Fitting a helical minibinder to ZapE

The site considered here on the cell division protein ZapE poses a mixed chemical problem. Nonpolar side chains from its helices and strands lie among glutamates, arginines and polar loops. A binder has to cover the oily parts while paying for any charge or hydrogen-bonding group that it takes out of water.

The target sequence: MSPDPLPGLLRSFCLTTMATIYAETLQQAEQNQWSYRKFLQHLCESEAEDRRQRRVARLLKQSGLPEGKSLGNLDETLLPTKIRRQLPTLLEGGFVERGENLLAFGLPGRGKSHFVAALGRELVLRHGYTVLFTPAFKLVQQLLNAKRALKLEALLKKLDRYAVVCLDDIGYVQQDREEMEVLFTFLAERYERRSVMITSNLVFSKWDQIFKDPLTTMAAIDRLVHHATILEFDGESGRAQKAKARPAA

The starting design, a 64-residue minibinder with three helices: MSEERRRRNAEAIIRVIERLEKAKNREEYQRVFREAIREVDPPYLIIVLLIFFIVMTAKRRRRR

All structures and binding outcomes described here were computed, not measured. A script chose each swap and applied it to the best design so far, called the incumbent. Residues numbered up to 64 belong to the binder, and all higher numbers belong to ZapE.

1. Ala58→Tyr, in the binder's third helix, left predicted binding about where it was. The alanine had rested against target Ala228, whereas the much larger tyrosine lay against neighboring His227. There was apparently room for a ring here, but trading one contact for another brought no clear benefit, and the starting design remained the incumbent.

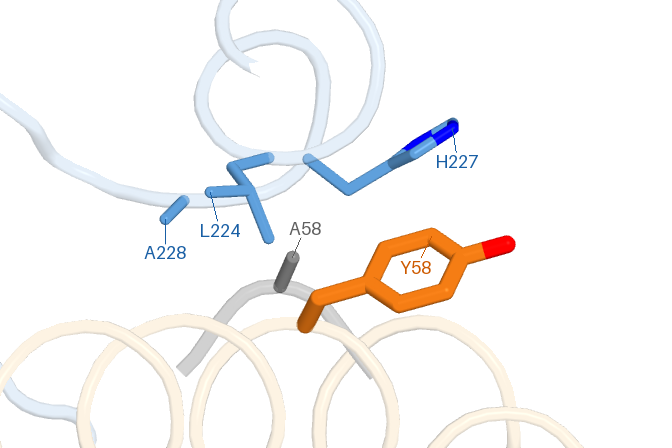
Ala58→Tyr beside target Leu224, His227 and Ala228, with the old side chain in gray, the new one in orange and target residues in blue. Only one of the repeated predictions is pictured each time, with dashes for its possible hydrogen bonds; the description keeps to bonds found in a majority of the models.

2. Phe33→Met, in the second helix, came out about level in the prediction. Methionine leaned on target Phe184 just as phenylalanine had, and nearby binder Ile37 now reached that ring too. A flexible nonpolar chain seemed able to stand in for the aromatic one, but Phe33 stayed.

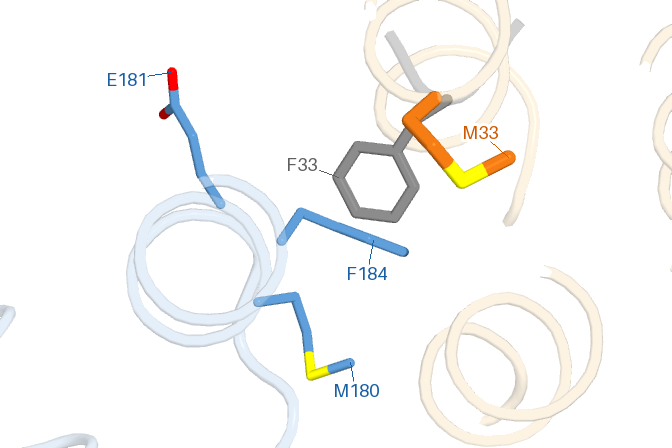
Phe33→Met with target Met180, Glu181 and Phe184.

3. With Phe53→His, in the middle of the third helix, the mutant was predicted to bind more weakly. Phenylalanine had nestled among target Asn101, Leu102, Leu103, Leu187, Val196 and Ile198, a mostly hydrocarbon pocket. The mutant could not be placed reliably, so its contacts were unknown. Histidine's ring nitrogens need hydrogen-bond partners, which such a pocket probably supplied poorly, and the swap was dropped.

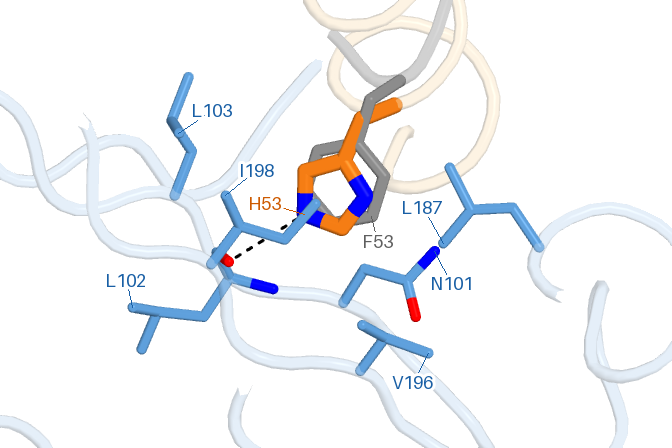
Phe53→His among target Asn101, Leu102, Leu103, Leu187, Val196 and Ile198.

4. Leu45→Tyr, near the start of the third helix, came out ahead in the prediction and became the incumbent. Leucine had touched target Arg177 and Met180. Tyrosine kept both, extended to the loop residues Gln175 and Asp176, and hydrogen-bonded to Arg177. A broad ring tipped with a hydroxyl plausibly suited this partly polar patch. The gain came even though Arg177 lost its hydrogen bonds to the backbone of binder Ile37 and Val40.

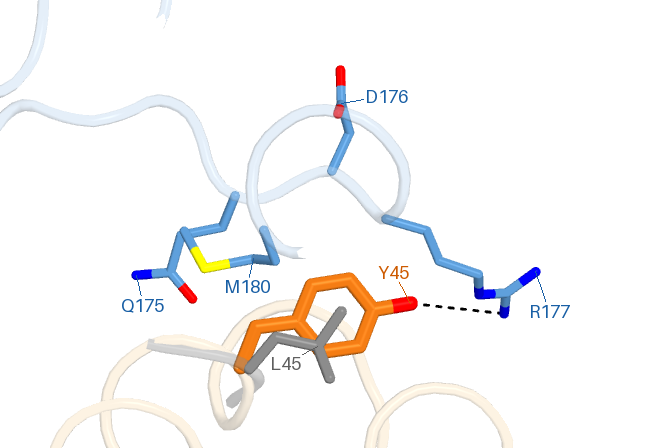
Leu45→Tyr with target Gln175, Asp176, Arg177 and Met180.

5. Tyr45→Asn, at the same position, fell behind the incumbent in the prediction. The short amide only grazed the target residues that tyrosine had covered, and the hydrogen bond to Arg177 disappeared. A new salt bridge from binder Asp41 to that arginine did not make up the difference. Taken with leucine, this suggested that the position rewarded reach and a polar tip together, so Tyr45 was kept.

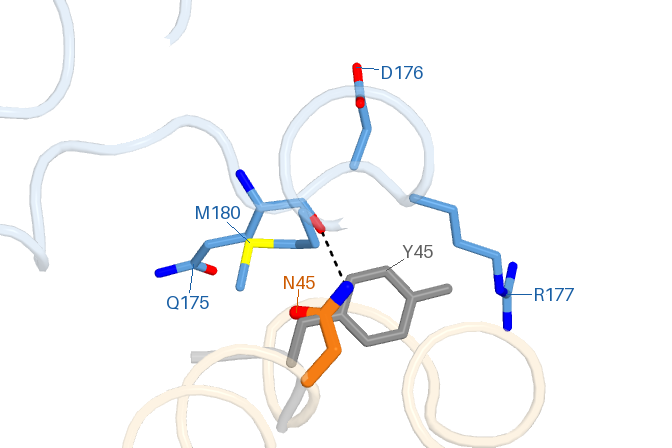
Tyr45→Asn with target Gln175, Asp176, Arg177 and Met180.

6. Arg60→Ala, late in the third helix, was predicted to bind more tightly and was carried forward. Arginine had lain against target Glu192 and hydrogen-bonded to the backbone of Arg98. Alanine sat against both Tyr191 and Glu192, while binder Arg64 picked up hydrogen bonds to the backbones of Arg98 and Glu192. A small, helix-favoring residue may have let this arginine-crowded end settle more comfortably, with a neighbor taking over the polar work.

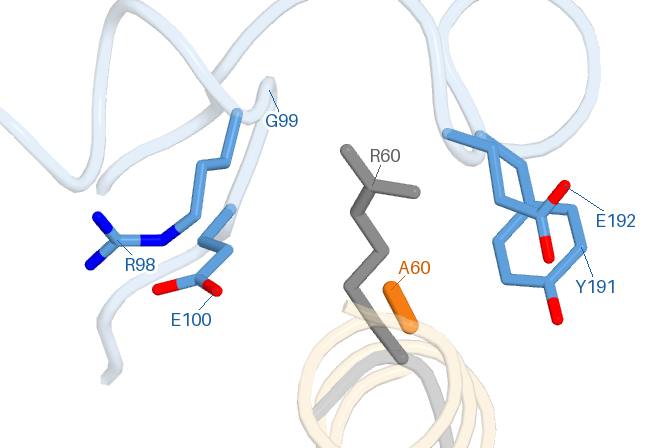
Arg60→Ala near target Arg98, Glu100, Tyr191 and Glu192.

7. Arg6→Ile, in the first helix, made no appreciable difference to predicted binding. Arginine's hydrogen bond to the backbone of target Gln209 gave way to isoleucine contacts with Phe211 and Lys212. The lost polar interaction and the new packing may have roughly cancelled, and the incumbent stood.

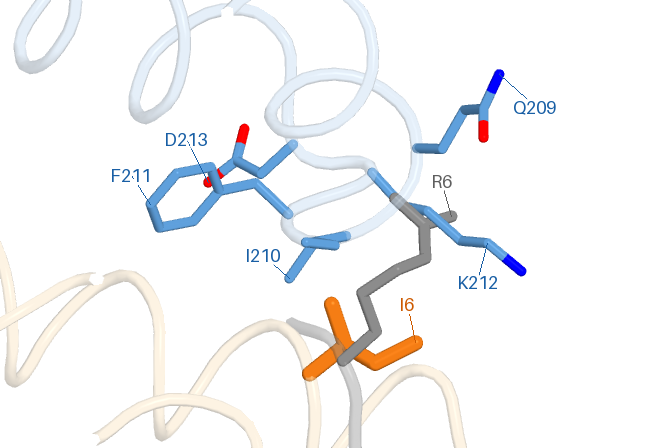
Arg6→Ile beside the target stretch from Gln209 to Asp213.

8. Met56→Leu, in the third helix, came out behind in the prediction and was discarded. Methionine had spanned the target aromatics Phe184 and Tyr191, but leucine reached only Tyr191. Binder Arg64 also lost its hydrogen bonds to the target backbone. Since both side chains are nonpolar, shape was the likelier cause: leucine is shorter and branched, and less able to thread between rings.

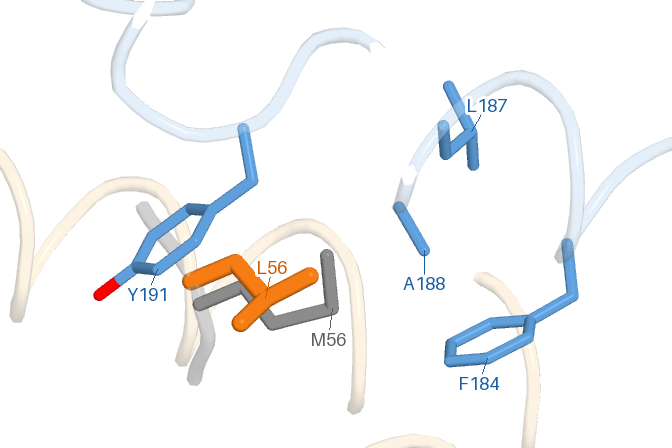
Met56→Leu with target Phe184, Leu187, Ala188 and Tyr191.

9. The Phe33→Lys mutant was predicted to bind far more weakly. In the incumbent, this second-helix ring covered target Met180, Glu181 and Phe184, and with lysine no trustworthy arrangement of the complex emerged. Although Glu181 offered an opposite charge, an ammonium group was probably too costly to bury against the nonpolar neighbors. That reading also fitted the earlier tolerance of methionine, and Phe33 was retained.

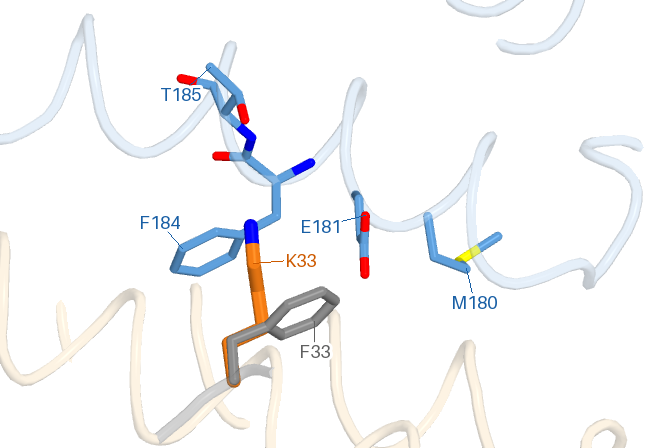
Phe33→Lys laid onto the earlier design's pose, with target Met180, Glu181, Phe184 and Thr185.

10. Ile17→Lys, in the first helix, came out far behind in the prediction and was rejected. Isoleucine had only brushed target Ile221 and Leu224, and the mutant's position on ZapE was uncertain. Such light contacts did not explain so large a loss. Possibly Ile17 helped hold the binder's own helices together, a job for which a charged residue is poorly suited.

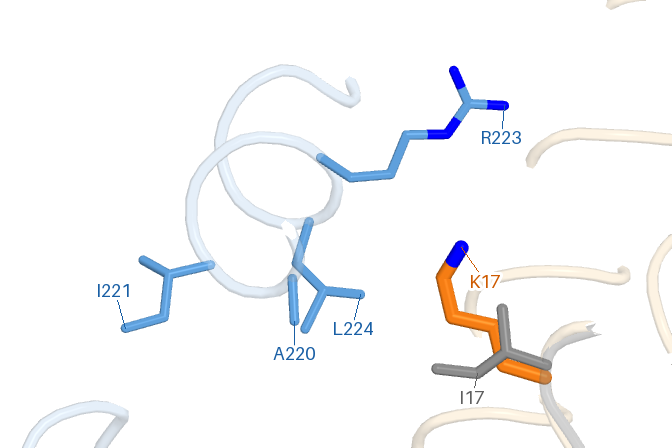
Ile17→Lys near target Ala220, Ile221, Arg223 and Leu224.

11. Arg6→Trp gave a mutant predicted to bind more weakly, so the first helix kept its arginine. Tryptophan spread over target Gln209, Ile210, Phe211 and Lys212 but gave up the hydrogen bond to Gln209, and distant binder Arg64 lost its bond to Glu192. Isoleucine had shed the same Gln209 bond without penalty, so the bulk of the indole was the more plausible problem. Touching more of the target did not guarantee a better fit.

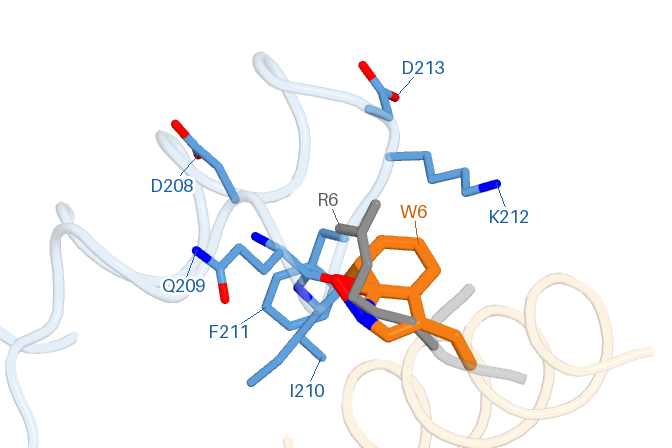
Arg6→Trp beside the target stretch from Asp208 to Asp213.

12. With Leu49→Arg, in the third helix, the design was predicted to bind much more weakly, and the incumbent held. Leucine had been surrounded by target Ile170, Leu183, Phe184 and Leu187, all nonpolar. No dependable binding mode was found for the mutant. Most likely this pocket could neither fit the longer side chain nor replace the water around its charge.

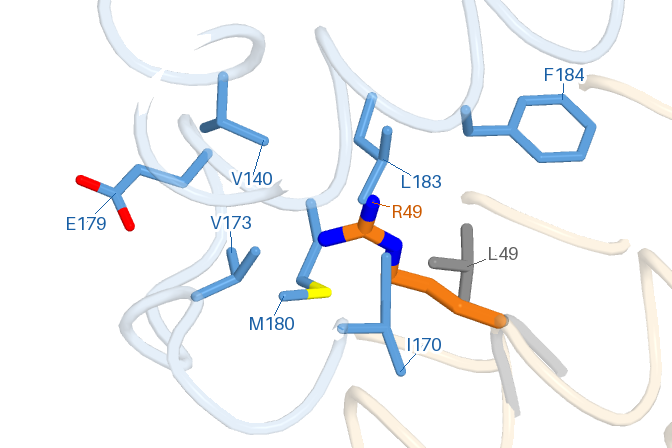
Leu49→Arg laid onto the earlier design's pose, with target residues including Ile170, Met180, Leu183 and Phe184.

13. Thr57→Ser, further along the third helix, moved ahead in the prediction and became the incumbent. Both residues touched target Asn101 and hydrogen-bonded to it, and no contacts changed elsewhere. The swap removed a methyl group while keeping the hydroxyl, but the contacts did not reveal why that helped.

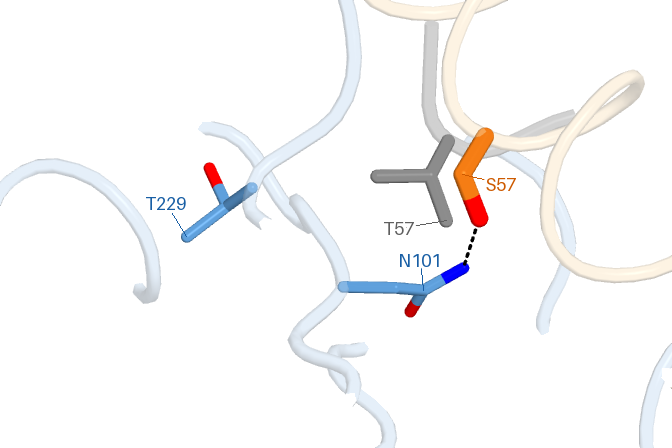
Thr57→Ser with target Asn101 and Thr229.

14. Arg26→Pro, at the start of the second helix, was predicted to bind about as tightly as the incumbent and was not adopted. Arginine had touched target Ala188 and hydrogen-bonded to its backbone, but it also sat near the like charge of Arg193. Proline rested on Tyr191 instead. Losing a bond and a repulsion together may have balanced out, and helices often tolerate proline in their first turn.

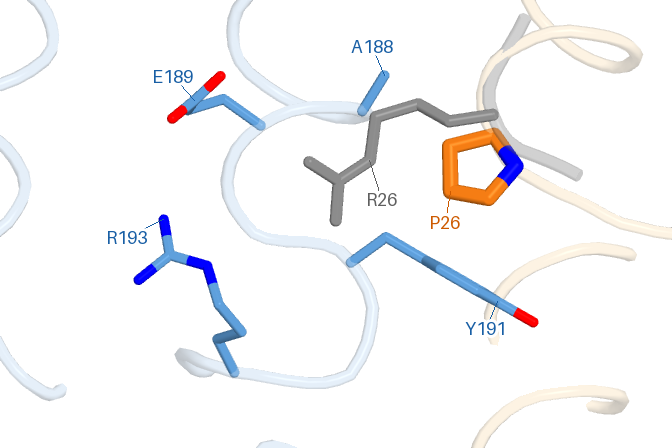
Arg26→Pro with target Ala188, Glu189, Tyr191 and Arg193.

15. Arg64→Leu, at the binder's C-terminus, finished roughly even in the prediction. Arginine had lain against target Arg98 and bonded to the backbones of Arg98 and Glu192, whereas leucine found no lasting partner. Bonds made by a mobile chain end may have been worth little, or new contacts, such as a backbone hydrogen bond from binder Pro43 to target Gln175, may have compensated. Arg64 stayed.

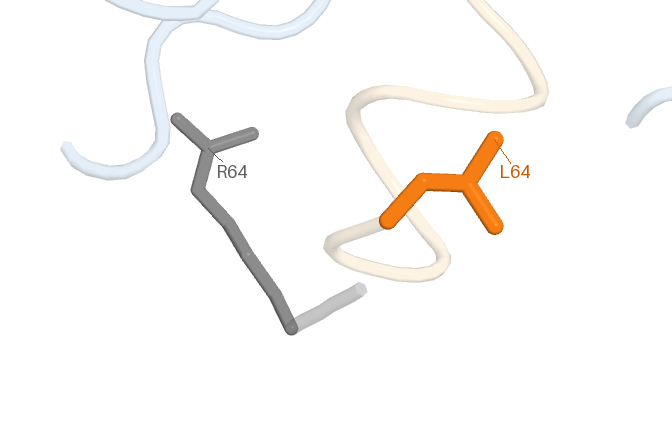
Arg64→Leu with the old binder laid onto the new pose and no target residue close enough to draw.

16. The first-helix mutant Val16→Arg was predicted to bind more tightly and took over as the incumbent. Neither side chain made a persistent contact with ZapE, so the effect was presumably indirect. Binder Arg26 gained a salt bridge to target Glu153, made contact with Thr185 and Glu189, and no longer sat close to Arg193. That friendlier charge environment may have contributed, though how the swap brought it about was unclear.

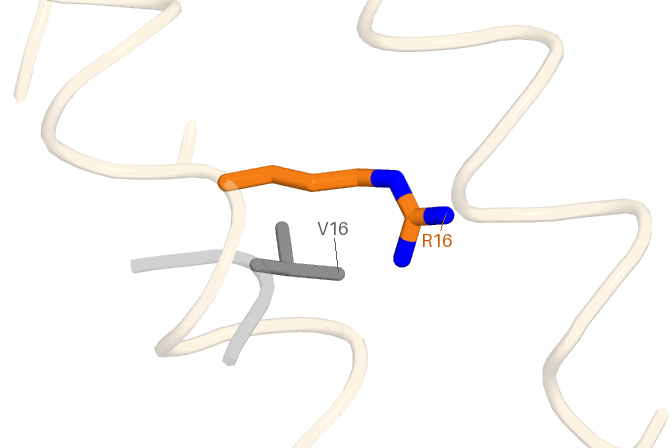
Val16→Arg, with no target residue near enough to be shown.

17. Met56→Gln, in the third helix, came out far behind in the prediction and was not kept. Methionine had contacted target Phe184, Ala188 and Tyr191, and glutamine held on to the rings but lost Ala188. Binder Arg26 and Gln30 also came away from target Thr185. Glutamine is close to methionine in length, so the likely cost was a polar amide in a nonpolar setting. Together with leucine, this suggested that both shape and hydrophobicity mattered here.

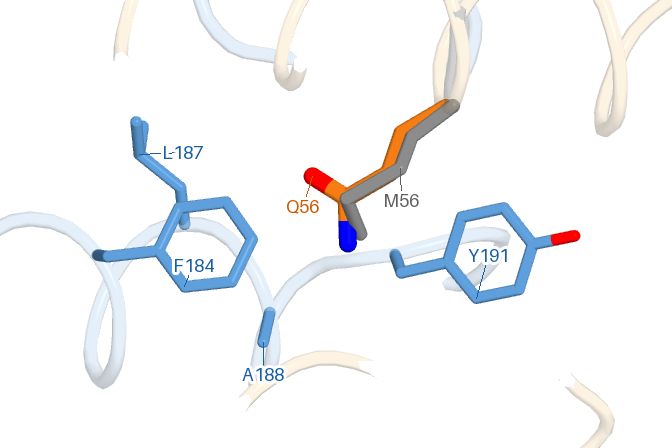
Met56→Gln with target Phe184, Leu187, Ala188 and Tyr191.

The best design overall was mutant 16, which carried Val16→Arg/Leu45→Tyr/Thr57→Ser/Arg60→Ala. It was predicted to bind far more tightly than the starting design, and its interface was modelled with confidence.

Its sequence: MSEERRRRNAEAIIRRIERLEKAKNREEYQRVFREAIREVDPPYYIIVLLIFFIVMSAKARRRR

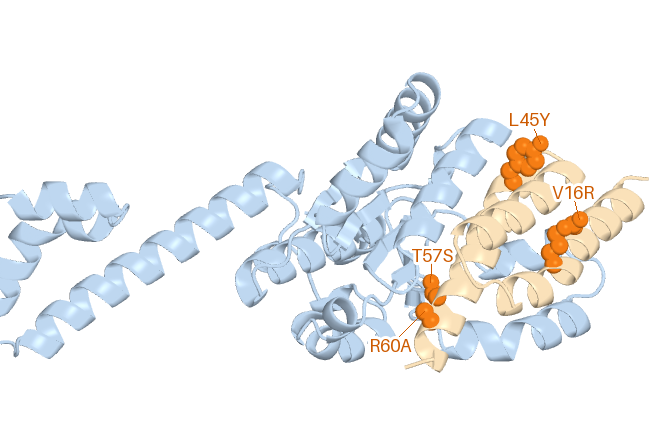
The whole final complex, with ZapE in pale blue, the binder in pale orange and the side chains that differ from the start as orange spheres.

Against this site, the predictions favor a nonpolar face on the third helix, supported by the second. Binder Leu49 fills the pocket around target Ile170 and Leu183, Phe53 the one around Val196 and Ile198, and Met56 spans Phe184 and Tyr191, where its long, unbranched chain is preferred. Position 33 needs a sizeable hydrophobic residue against target Phe184, with either phenylalanine or methionine serving.

Toward the edges, the predictions favor tyrosine at 45, which both covers and hydrogen-bonds to target Arg177, a small hydroxyl at 57 beside Asn101, and alanine at 60 against Tyr191 and Glu192. Arginine is favored at 16 despite having no steady partner on the target, while positions 26, 58 and 64 each tolerated the one alternative tried. The changes to avoid are positive charge at 17, 33 or 49, polar replacements at 53 or 56, branched leucine at 56, and a residue as bulky as tryptophan at 6.